The site on this bacteriocin immunity protein from Weissella ceti mixes greasy and charged chemistry. Aromatic side chains sit among acids, bases and amides, across helices and a loop. An antibody Fv must cover the nonpolar surface without leaving nearby polar groups stripped of water and unpaired.

Target: MKTEDVLTLIQESALGLDTKQYPNLAQIFITFYAEKDKNIQGALARLNYALGQYQWDNQFKGPDFISKIRLSIKQVQNVRHGVGMSAAMLPIWFGH

Starting Fv: VH: EVQLVESGGGLVQPGGSLRLSCATSGFKFKELHMSWVRQPPGKALEWLGFIIPKSTYETTEYSASVKGRFSISRDNSQSILYLQMNTLRAEDSATYYCARIDDVTFDEDYWGQGTSVTVSS VL: DIVMTQSPSSLAVSAGEKVTMSCKSSQSLYNSKNKKNLLAWYQQKPGQSPKLLIYWASTRYSGVPDRFTGSGSGTDFTLTINGVQAEDLAVYYCKQSLYAWTFGGGTKLELK

This is the structural model for those sequences.
């Protein structure tokens, strides 16, 4: 899964959100969109953290798309981090 | 009557794999979170992870001690919970319990009898 | 991880006595969304599976006798048994469910 595919999923989920029923999720999306153009990978990591905290705070109840977004972010970020514990940052697979 | 019955435990060598099953009845399995907990002989309970009701995304959360080695899955049509254990170590030797998570309290309220796993040479 | 510390590790009392045991968490267990302390107490009798006794720090689970009382908030919690009976021989565990669930080390109750 590519970063562009994750962004499409986030956009579709945010557009379908009943913001009256889920004001805290709406705020999480607003924060993501305010940050994404500056640092997309940092914004995705913070979105994943915020959605995870939302799930724990709400006993893993809520819209089904939360889990799908979190899984999708993990897939993108696992490819970037590779197999080893390059601490946070060495995307060895690029060869760059 | 709520029932949970674990099976699939046994002896396994270090580095091996084992799959545990938890057969359930007497409740709406597909609507509830399900949990795995283990207990080494004479030691404390240790939560391993849980899986949410939605089968489409199979969202799971794991304890740090087993993340990357264990995976939880469910078959909602058969009301069976699974624990896949890979890269087993001696410290994984324990009684393994499945438990249902109460929808209101978010705590394990019904537990199986447990199945024993021993990892040794 | 939230570290759960129980004390004492064991105690022995006579039937009819009052027993108090402690559970301390490395951070507050208060959930502001549901306004509950997400602390549970479990009883495990010898050779048996654990049983839920108390949830939300102080609410008795269905069928739990009145002699079991949970109290505390934030980081400090107590399980009290008023008038211990022979059937209460068990190890008692606290568990937090705020995130990445962790159990305490247990308190073993023995009768003299």
């Amino acid at each position: 899964m590519k970063t562009e595919d994750v962004l499409t999923l986030i956009q579709e989920s945010a557009l379908g959100l009943d913001t009256k029923q889920y004001p805290n999720l709406a705020q999480i999306f607003i924060t993501f969109y305010a940050e994404k153009d500056k640092n997309i990978q940092g914004a995705l990591a913070r979105l994943n953290y915020a959605l995870g905290q939302y799930q724990w705070d709400n006993q893993f109840k809520g819209p089904d798309f939360i889990s799908k977004i979190r899984l999708s972010i993990k897939q993108v970020q696992n490819v970037r981090h590779g197999v080893g514990m390059s601490a946070a940052m060495l995307p060895i697979w690029f060869g760059h | 009557e709520v029932q949970l019955v674990e099976s699939g435990g046994g002896l396994v060598q270090p580095g091996g794999s084992l799959r545990l099953s938890c057969a359930t009845s007497g409740f709406k399995f597909k609507e509830l979170h399900m949990s795995w907990v283990r207990q080494p002989p004479g030691k404390a309970l240790e939560w391993l992870g849980f899986i949410i009701p939605k089968s489409t995304y199979e969202t799971t959360e794991y304890s740090a001690s087993v993340k990357g080695r264990f995976s939880i899955s469910r078959d909602n049509s058969q009301s069976i919970l699974y624990l896949q254990m890979n890269t087993l170590r001696a410290e994984d030797s324990a009684t393994y319990y499945c438990a249902r998570i109460d929808d209101v309290t978010f705590d394990e309220d019904y537990w199986g009898q447990g199945t024993s796993v021993t990892v040794s040479s | 991880d939230i570290v759960m510390t129980q004390s004492p590790s064991s105690l022995a009392v006579s039937a009819g006595e009052k027993v108090t045991m402690s559970c301390k968490s490395s951070q507050s267990l208060y959930n502001s969304k549901n306004k509950k302390n997400l602390l549970a107490w479990y009883q495990q009798k010898p050779g048996q599976s654990p049983k839920l006794l108390i949830y939300w720090a102080s609410t008795r689970y269905s069928g739990v006798p009145d002699r079991f009382t949970g109290s505390g908030s934030g980081t400090d919690f107590t399980l009290t048994i008023n008038g211990v009976q022979a059937e209460d021989l068990a190890v008692y565990y606290c568990k937090q469910s705020l995130y990445a669930w962790t159990f305490g080390g247990g308190t073993k109750l023995e009768l003299k």

All structures and outcomes here are model predictions, untested by experiment. H: and L: mark the binder's heavy and light chains, numbered sequentially, and unprefixed residues belong to the target. Each variant is built on and compared with the template, the best design so far.

## Variant 1

If H:lysine 54 to arginine, H:phenylalanine 106 to leucine and L:alanine 100 to serine are made, predicted binding is much poorer. In the template, H:Lys54 forms a salt bridge with Asp64, H:Phe106 lies against Trp56 and Gln59, and L:Ala100 grazes Trp56. The variant cannot be placed reliably. Arginine keeps the charge, so the lost aromatic ring is a plausible cause.

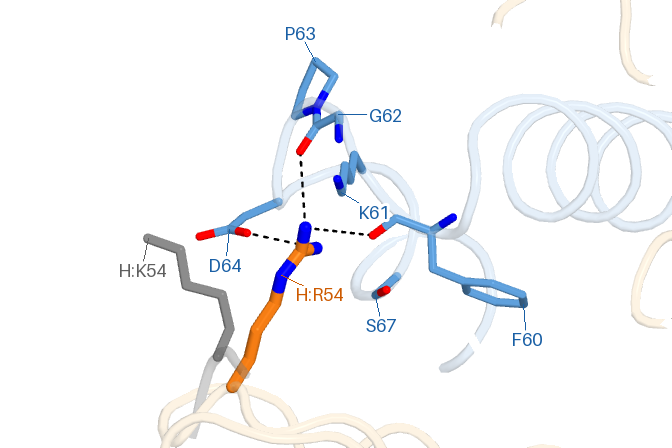
H:Lysine 54 to arginine near Phe60, Lys61 and Asp64, with the old side chain gray, the new one orange and target residues blue. Only one of the repeated predictions is pictured each time, with dashes for its possible hydrogen bonds; the discussion ignores those that don't recur across predictions.

## Variant 2

With L:leucine 98 to arginine, L:tyrosine 99 to leucine and L:tryptophan 101 to methionine, predicted affinity stays about level. The pose shifts. L:Leu99 takes over the tyrosine's packing on Trp56, L:Met101 largely loses the tryptophan's, and L:98 remains marginal. This side of Trp56 seems not to require aromatic partners. The template stays.

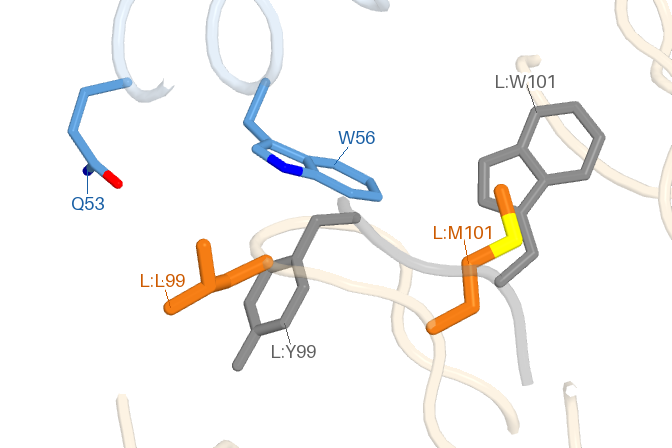
L:Tyrosine 99 to leucine and L:tryptophan 101 to methionine beside Gln53 and Trp56.

## Variant 3

L:Lysine 33 to threonine with L:alanine 100 to leucine is predicted to benefit binding. L:Leu100 rests on Trp56, which alanine hardly reached, although L:Trp101 loses its packing there. L:33 trades faint contact with Asn24 and Asp57 for faint contact with Asp57 and Asn58. The leucine's larger nonpolar surface may account for the gain. This becomes the template.

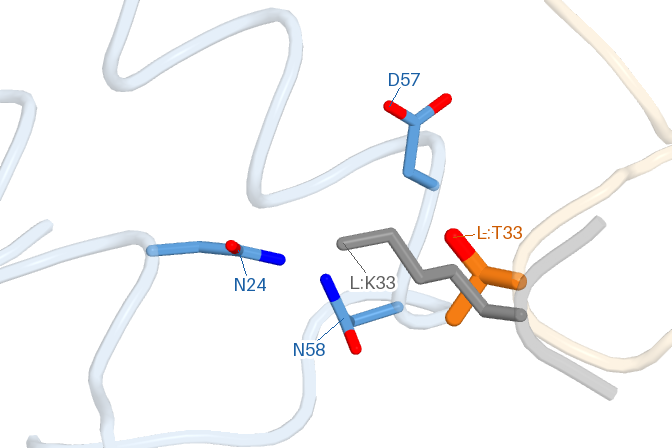
L:Lysine 33 to threonine near Asn24, Asp57 and Asn58.

## Variant 4

Per the model, binding after H:histidine 33 to valine and H:valine 104 to glutamate moves neither up nor down. H:His33 hydrogen-bonds to the Gln59 backbone and packs on Phe60, while H:Val104 brushes Lys61. Neither replacement keeps a steady contact, suggesting that these interactions contribute little. The template is unchanged.

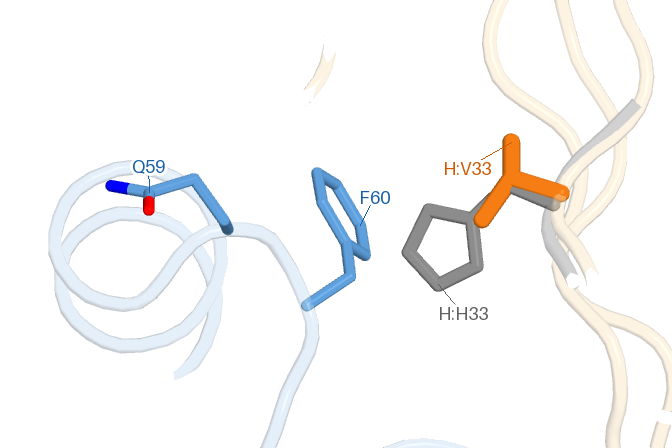
H:Histidine 33 to valine beside Gln59 and Phe60.

## Variant 5

H:Isoleucine 52 to leucine, L:tyrosine 99 to arginine and L:leucine 100 to serine together appear to improve predicted binding. L:Arg99 keeps the packing on Trp56 and adds a salt bridge to Asp57 and a hydrogen bond to Gln53. Its long stem and charged tip suit an aromatic ring beside an acid, which may offset the packing that L:Ser100 gives up. H:Leu52 stays on Phe60.

Elsewhere, H:Tyr57 gains contact with Asp64 and Ser67, and L:Asn34 hydrogen-bonds to Gln59. The hydrogen bonds from H:His33 to Gln59 and H:Thr59 to Ser67 disappear. All three mutations enter the template.

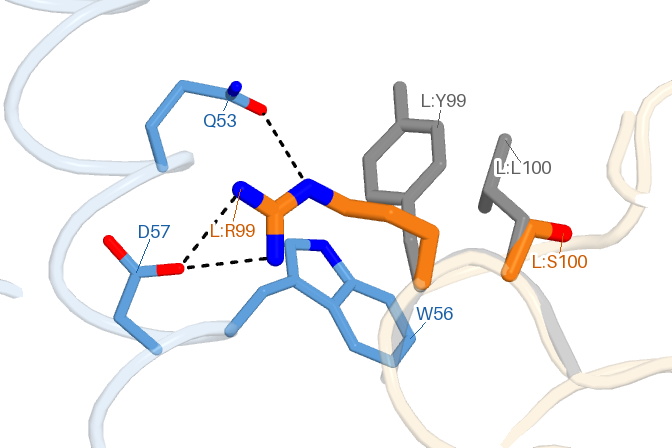
L:Tyrosine 99 to arginine and L:leucine 100 to serine near Gln53, Trp56 and Asp57, with the old binder laid onto the new pose.

## Variant 6

If H:threonine 59 to arginine, H:phenylalanine 106 to leucine and L:threonine 33 to serine are made, binding is expected to be far poorer. In the template, H:Thr59 sits against Ser67, L:Thr33 against Asp57, and H:Phe106 spans Trp56, Gln59 and Phe60. No dependable pose emerges. The leucine recurs from variant 1, though arginine could also crowd the helix at Ser67.

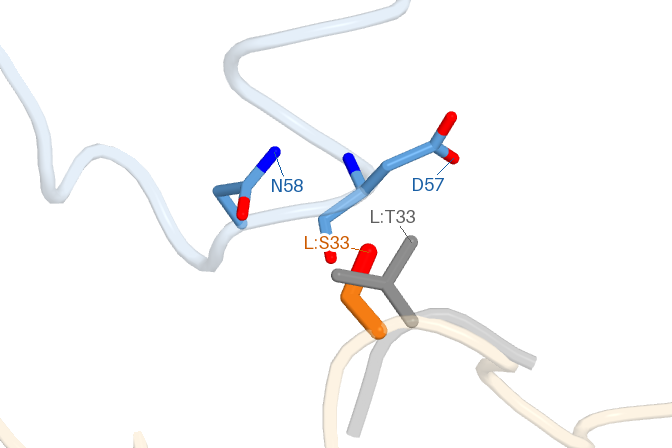
L:Threonine 33 to serine near Asp57 and Asn58, with the variant laid onto the template's pose.

## Variant 7

With H:phenylalanine 50 to arginine, H:phenylalanine 106 to tryptophan and L:threonine 33 to asparagine, predicted affinity falls sharply. Both phenylalanines pack on Trp56 and Phe60 in the template, and the variant's placement is uncertain. A charge and a larger ring may each fit poorly in this aromatic cluster. The effect of changing L:33, beside Asp57, cannot be separated.

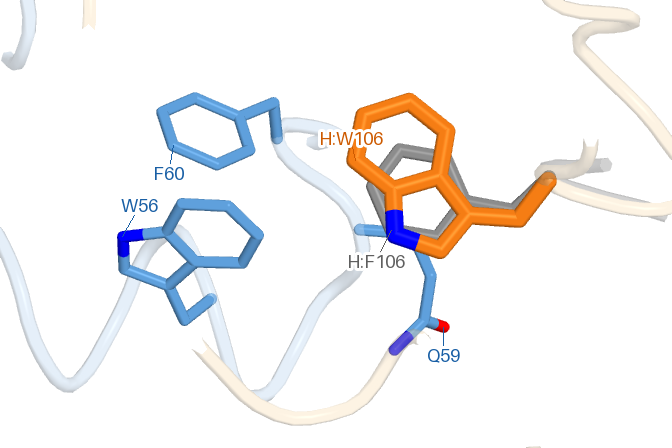
H:Phenylalanine 106 to tryptophan beside Trp56, Gln59 and Phe60.

## Variant 8

Combining H:phenylalanine 50 to tyrosine, H:threonine 59 to valine and L:arginine 99 to aspartate is predicted to be strongly detrimental to binding. The model settles on no pose. Aspartate would put a negative charge where arginine pairs with Asp57. Tyrosine also brings a hydroxyl toward the aromatic cluster, and valine removes one beside Ser67.

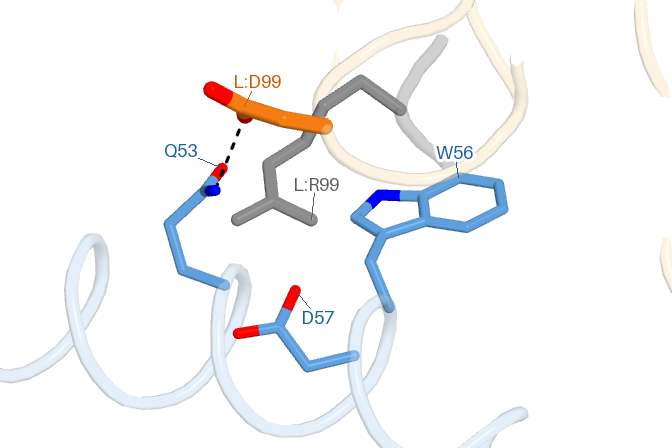
L:Arginine 99 to aspartate near Gln53, Trp56 and Asp57.

## Variant 9

Per the model, H:histidine 33 to leucine, H:serine 55 to histidine and H:tyrosine 57 to glutamine leave binding about where it is. H:33 still only skims Phe60, as H:55 does Asp64. H:Gln57 keeps the contact with Lys68 but loses Asp64 and Ser67. A new hydrogen bond from the H:Thr56 backbone to Ser67 may compensate. The template stays.

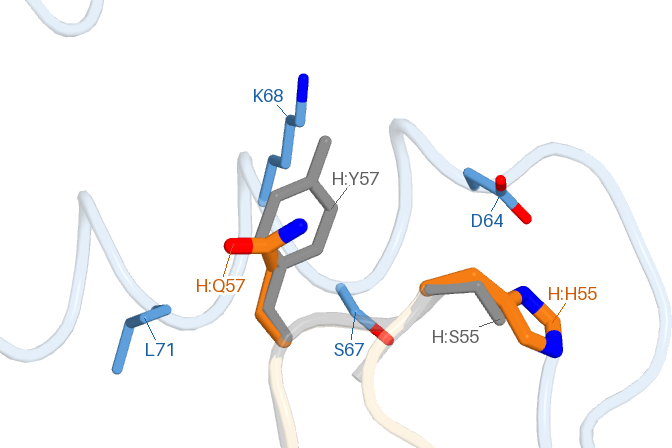
H:Tyrosine 57 to glutamine and H:serine 55 to histidine near Asp64, Ser67, Lys68 and Leu71.

## Variant 10

H:Phenylalanine 50 to valine, H:tyrosine 57 to tryptophan and L:arginine 99 to lysine appear to impair predicted binding severely. Without a trustworthy pose, the reasons are conjecture. Valine is probably too short to span Trp56 and Phe60, tryptophan adds bulk along the Asp64 to Lys68 stretch, and lysine lacks arginine's flat hydrogen-bonding head for Gln53 and Asp57.

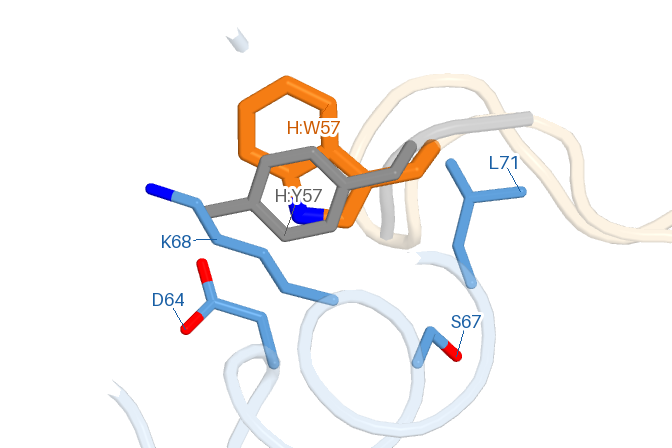
H:Tyrosine 57 to tryptophan near Asp64, Ser67, Lys68 and Leu71.

## Variant 11

If H:phenylalanine 50 to glycine, H:phenylalanine 106 to proline and L:leucine 98 to lysine are made, predicted binding is much weaker. Both rings facing Trp56 and Phe60 are gone, proline constrains CDR-H3, and no convincing complex forms. L:98 scarcely reaches Trp56 and accepted a positive charge in variant 2, so it is the least likely cause.

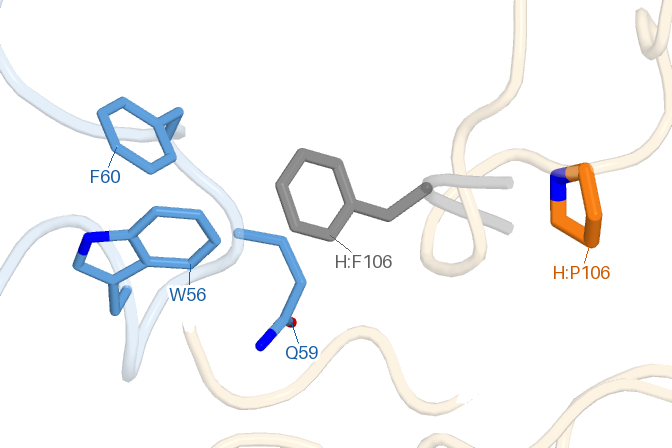
H:Phenylalanine 106 to proline beside Trp56, Gln59 and Phe60, with the variant laid onto the template's pose.

## Variant 12

For L:asparagine 31 to tyrosine with L:asparagine 34 to glutamine, computed affinity drops steeply. L:Tyr31 keeps the hydrogen bond to the Asp57 backbone, adds hydrogen bonds to Asn58 and packs on both residues. However, L:Gln34 loses the hydrogen bond to Gln59, and H:Phe106 comes off Trp56. Larger side chains may unseat the binder, but the contacts do not fully explain so large a drop.

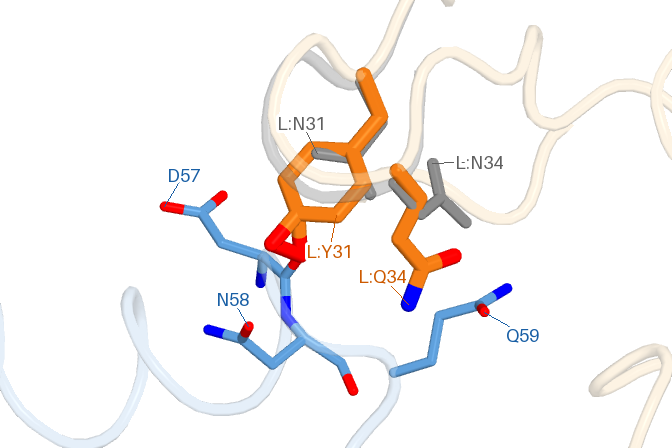
L:Asparagine 31 to tyrosine and L:asparagine 34 to glutamine near Asp57, Asn58 and Gln59, with the old binder laid onto the new pose.

## Variant 13

H:Leucine 52 to phenylalanine with H:serine 55 to asparagine is predicted to harm binding greatly. H:Phe52 reaches Gln55 as well as Phe60, and L:Leu38 meets Gln59, but H:Glu61 and H:Phe106 both lose their packing on Trp56. H:55 remains at the fringe of Asp64. The added bulk at H:52 may pry the neighbors away from Trp56.

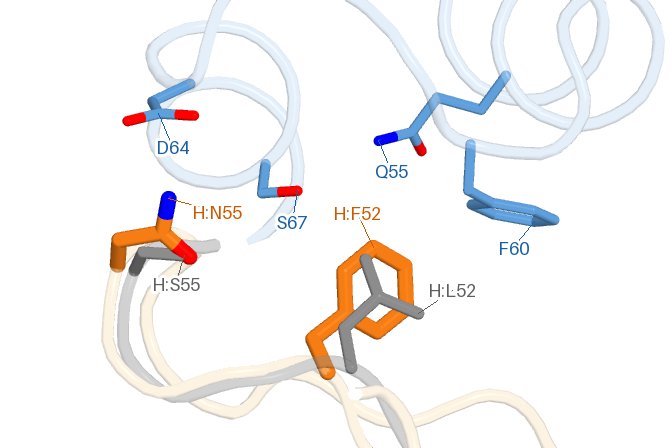
H:Leucine 52 to phenylalanine and H:serine 55 to asparagine near Gln55, Phe60, Asp64 and Ser67.

## Variant 14

Per the model, binding after H:histidine 33 to phenylalanine, H:serine 55 to lysine and H:threonine 56 to lysine moves upward. H:Phe33 packs on Phe60, and H:Lys55 on Asp64, where their predecessors made only glancing contact. H:Thr56 simply lay against Asp64, whereas H:Lys56 forms a salt bridge with it and hydrogen-bonds to the Phe60 and Gly62 backbone. A long, positive side chain suits an acid beside loop carbonyls. This is the new template.

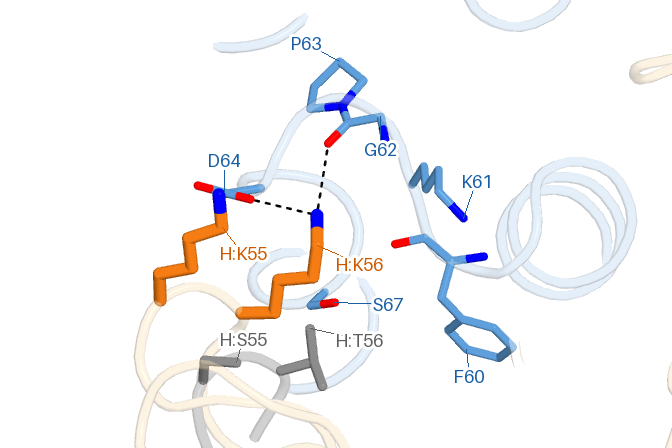
H:Threonine 56 to lysine and H:serine 55 to lysine near Phe60, Gly62 and Asp64.

## Variant 15

H:Phenylalanine 33 to leucine, H:tyrosine 57 to isoleucine and L:leucine 98 to methionine appear to impair predicted binding. H:Leu33 hardly reaches Phe60, and H:Ile57 keeps Lys68 but loses Asp64. L:98 stays at the edge of Trp56. Variant 9 absorbed a similar loss at H:57, which tentatively points to the missing ring at H:33.

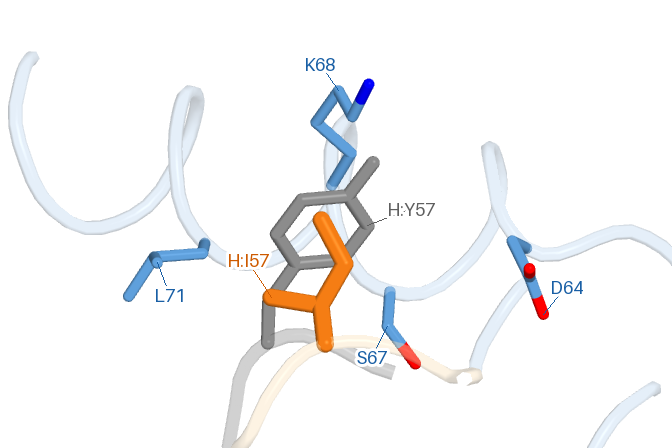
H:Tyrosine 57 to isoleucine near Asp64, Ser67, Lys68 and Leu71.

## Variant 16

If H:phenylalanine 50 to isoleucine and H:tyrosine 57 to glycine are made, binding is expected to be much poorer. H:Ile50 holds Phe60 but not Trp56, and glycine gives up Asp64 and Lys68. Hydrogen bonds from the H:Asp103 backbone to Lys61 and from L:Asn34 to Gln59 also vanish. New packing of H:Trp47 on Trp56 and L:Arg99 on Gln53 apparently cannot make up the difference.

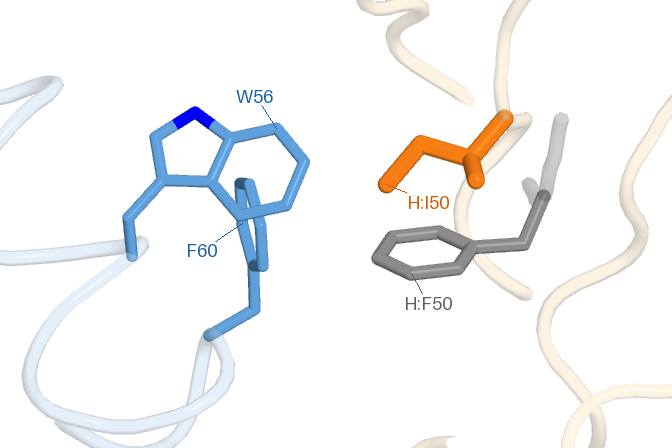
H:Phenylalanine 50 to isoleucine beside Trp56 and Phe60.

## Variant 17

With H:lysine 55 to serine and L:asparagine 34 to isoleucine, predicted affinity holds roughly level. Serine retreats from Asp64, and isoleucine replaces the hydrogen bond to Gln59 with packing. Neither that bond nor H:Lys55 looks essential, which suggests H:Phe33 or H:Lys56 matters more in variant 14. The template stays.

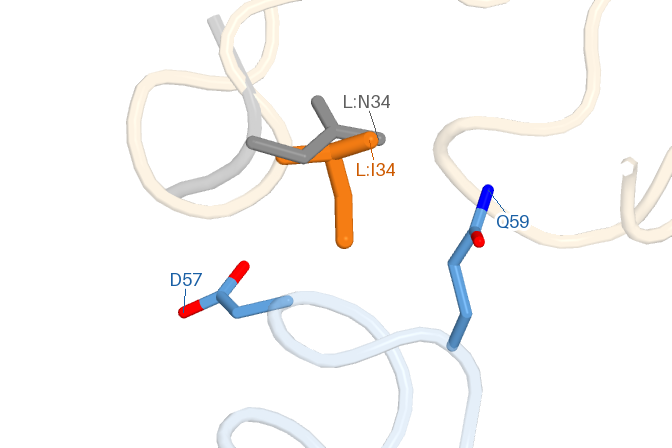
L:Asparagine 34 to isoleucine near Asp57 and Gln59, with the old binder laid onto the new pose.

## Variant 18

Combining H:phenylalanine 33 to tyrosine, H:lysine 55 to histidine and L:leucine 98 to methionine is predicted to be neutral for binding. H:Tyr33 keeps a ring on Phe60 and adds a hydrogen bond to its backbone. H:His55 loosens the contact with Asp64, and L:98 remains peripheral to Trp56. The new bond may merely replace one to water. The template is retained.

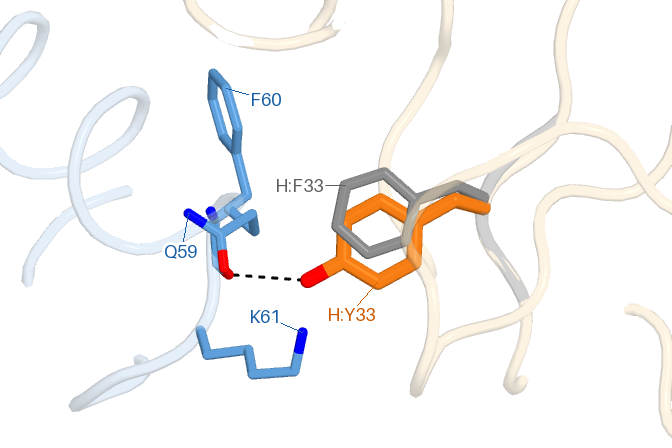
H:Phenylalanine 33 to tyrosine beside Gln59, Phe60 and Lys61.

## What the target wants

Variant 14 is the best design, with a confidently modeled interface and far better predicted binding than the start. It carries the new residues H:Phe33, H:Leu52, H:Lys55, H:Lys56, L:Thr33, L:Arg99 and L:Ser100.

Final Fv: VH: EVQLVESGGGLVQPGGSLRLSCATSGFKFKELFMSWVRQPPGKALEWLGFILPKKKYETTEYSASVKGRFSISRDNSQSILYLQMNTLRAEDSATYYCARIDDVTFDEDYWGQGTSVTVSS VL: DIVMTQSPSSLAVSAGEKVTMSCKSSQSLYNSTNKKNLLAWYQQKPGQSPKLLIYWASTRYSGVPDRFTGSGSGTDFTLTINGVQAEDLAVYYCKQSLRSWTFGGGTKLELK

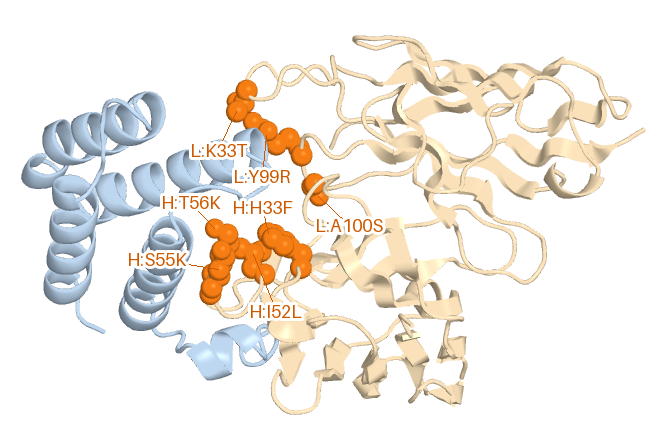
The final complex, with the target pale blue, the binder pale orange and side chains that differ from the start as orange spheres.

The predictions favor a nonpolar core around Trp56 and Phe60. H:Phe50 spans both, H:Phe106 covers Gln59 and Phe60, and L:Trp101 lies on Trp56. Phe60 also suits a ring at H:33 and a medium aliphatic side chain at H:52. Every variant replacing H:Phe50 or H:Phe106 is predicted to bind far worse, although neither is ever mutated alone.

Around this core, the predictions favor matched charges: L:Arg99 with Asp57, H:Lys56 with Asp64 and the loop backbone, and framework H:Glu61 with Arg70. L:Asn31 and the H:Asp103 backbone supply hydrogen bonds to Asp57 and Lys61, while H:Tyr57 and H:Thr59 cover the helix from Asp64 to Leu71. H:55 and L:98 look permissive.

The predictions argue against replacing the core phenylalanines, placing an acid opposite Asp57, stripping H:57 of its side chain, or adding bulk at H:52 or at L:31 and L:34 together, even where that bulk makes new contacts.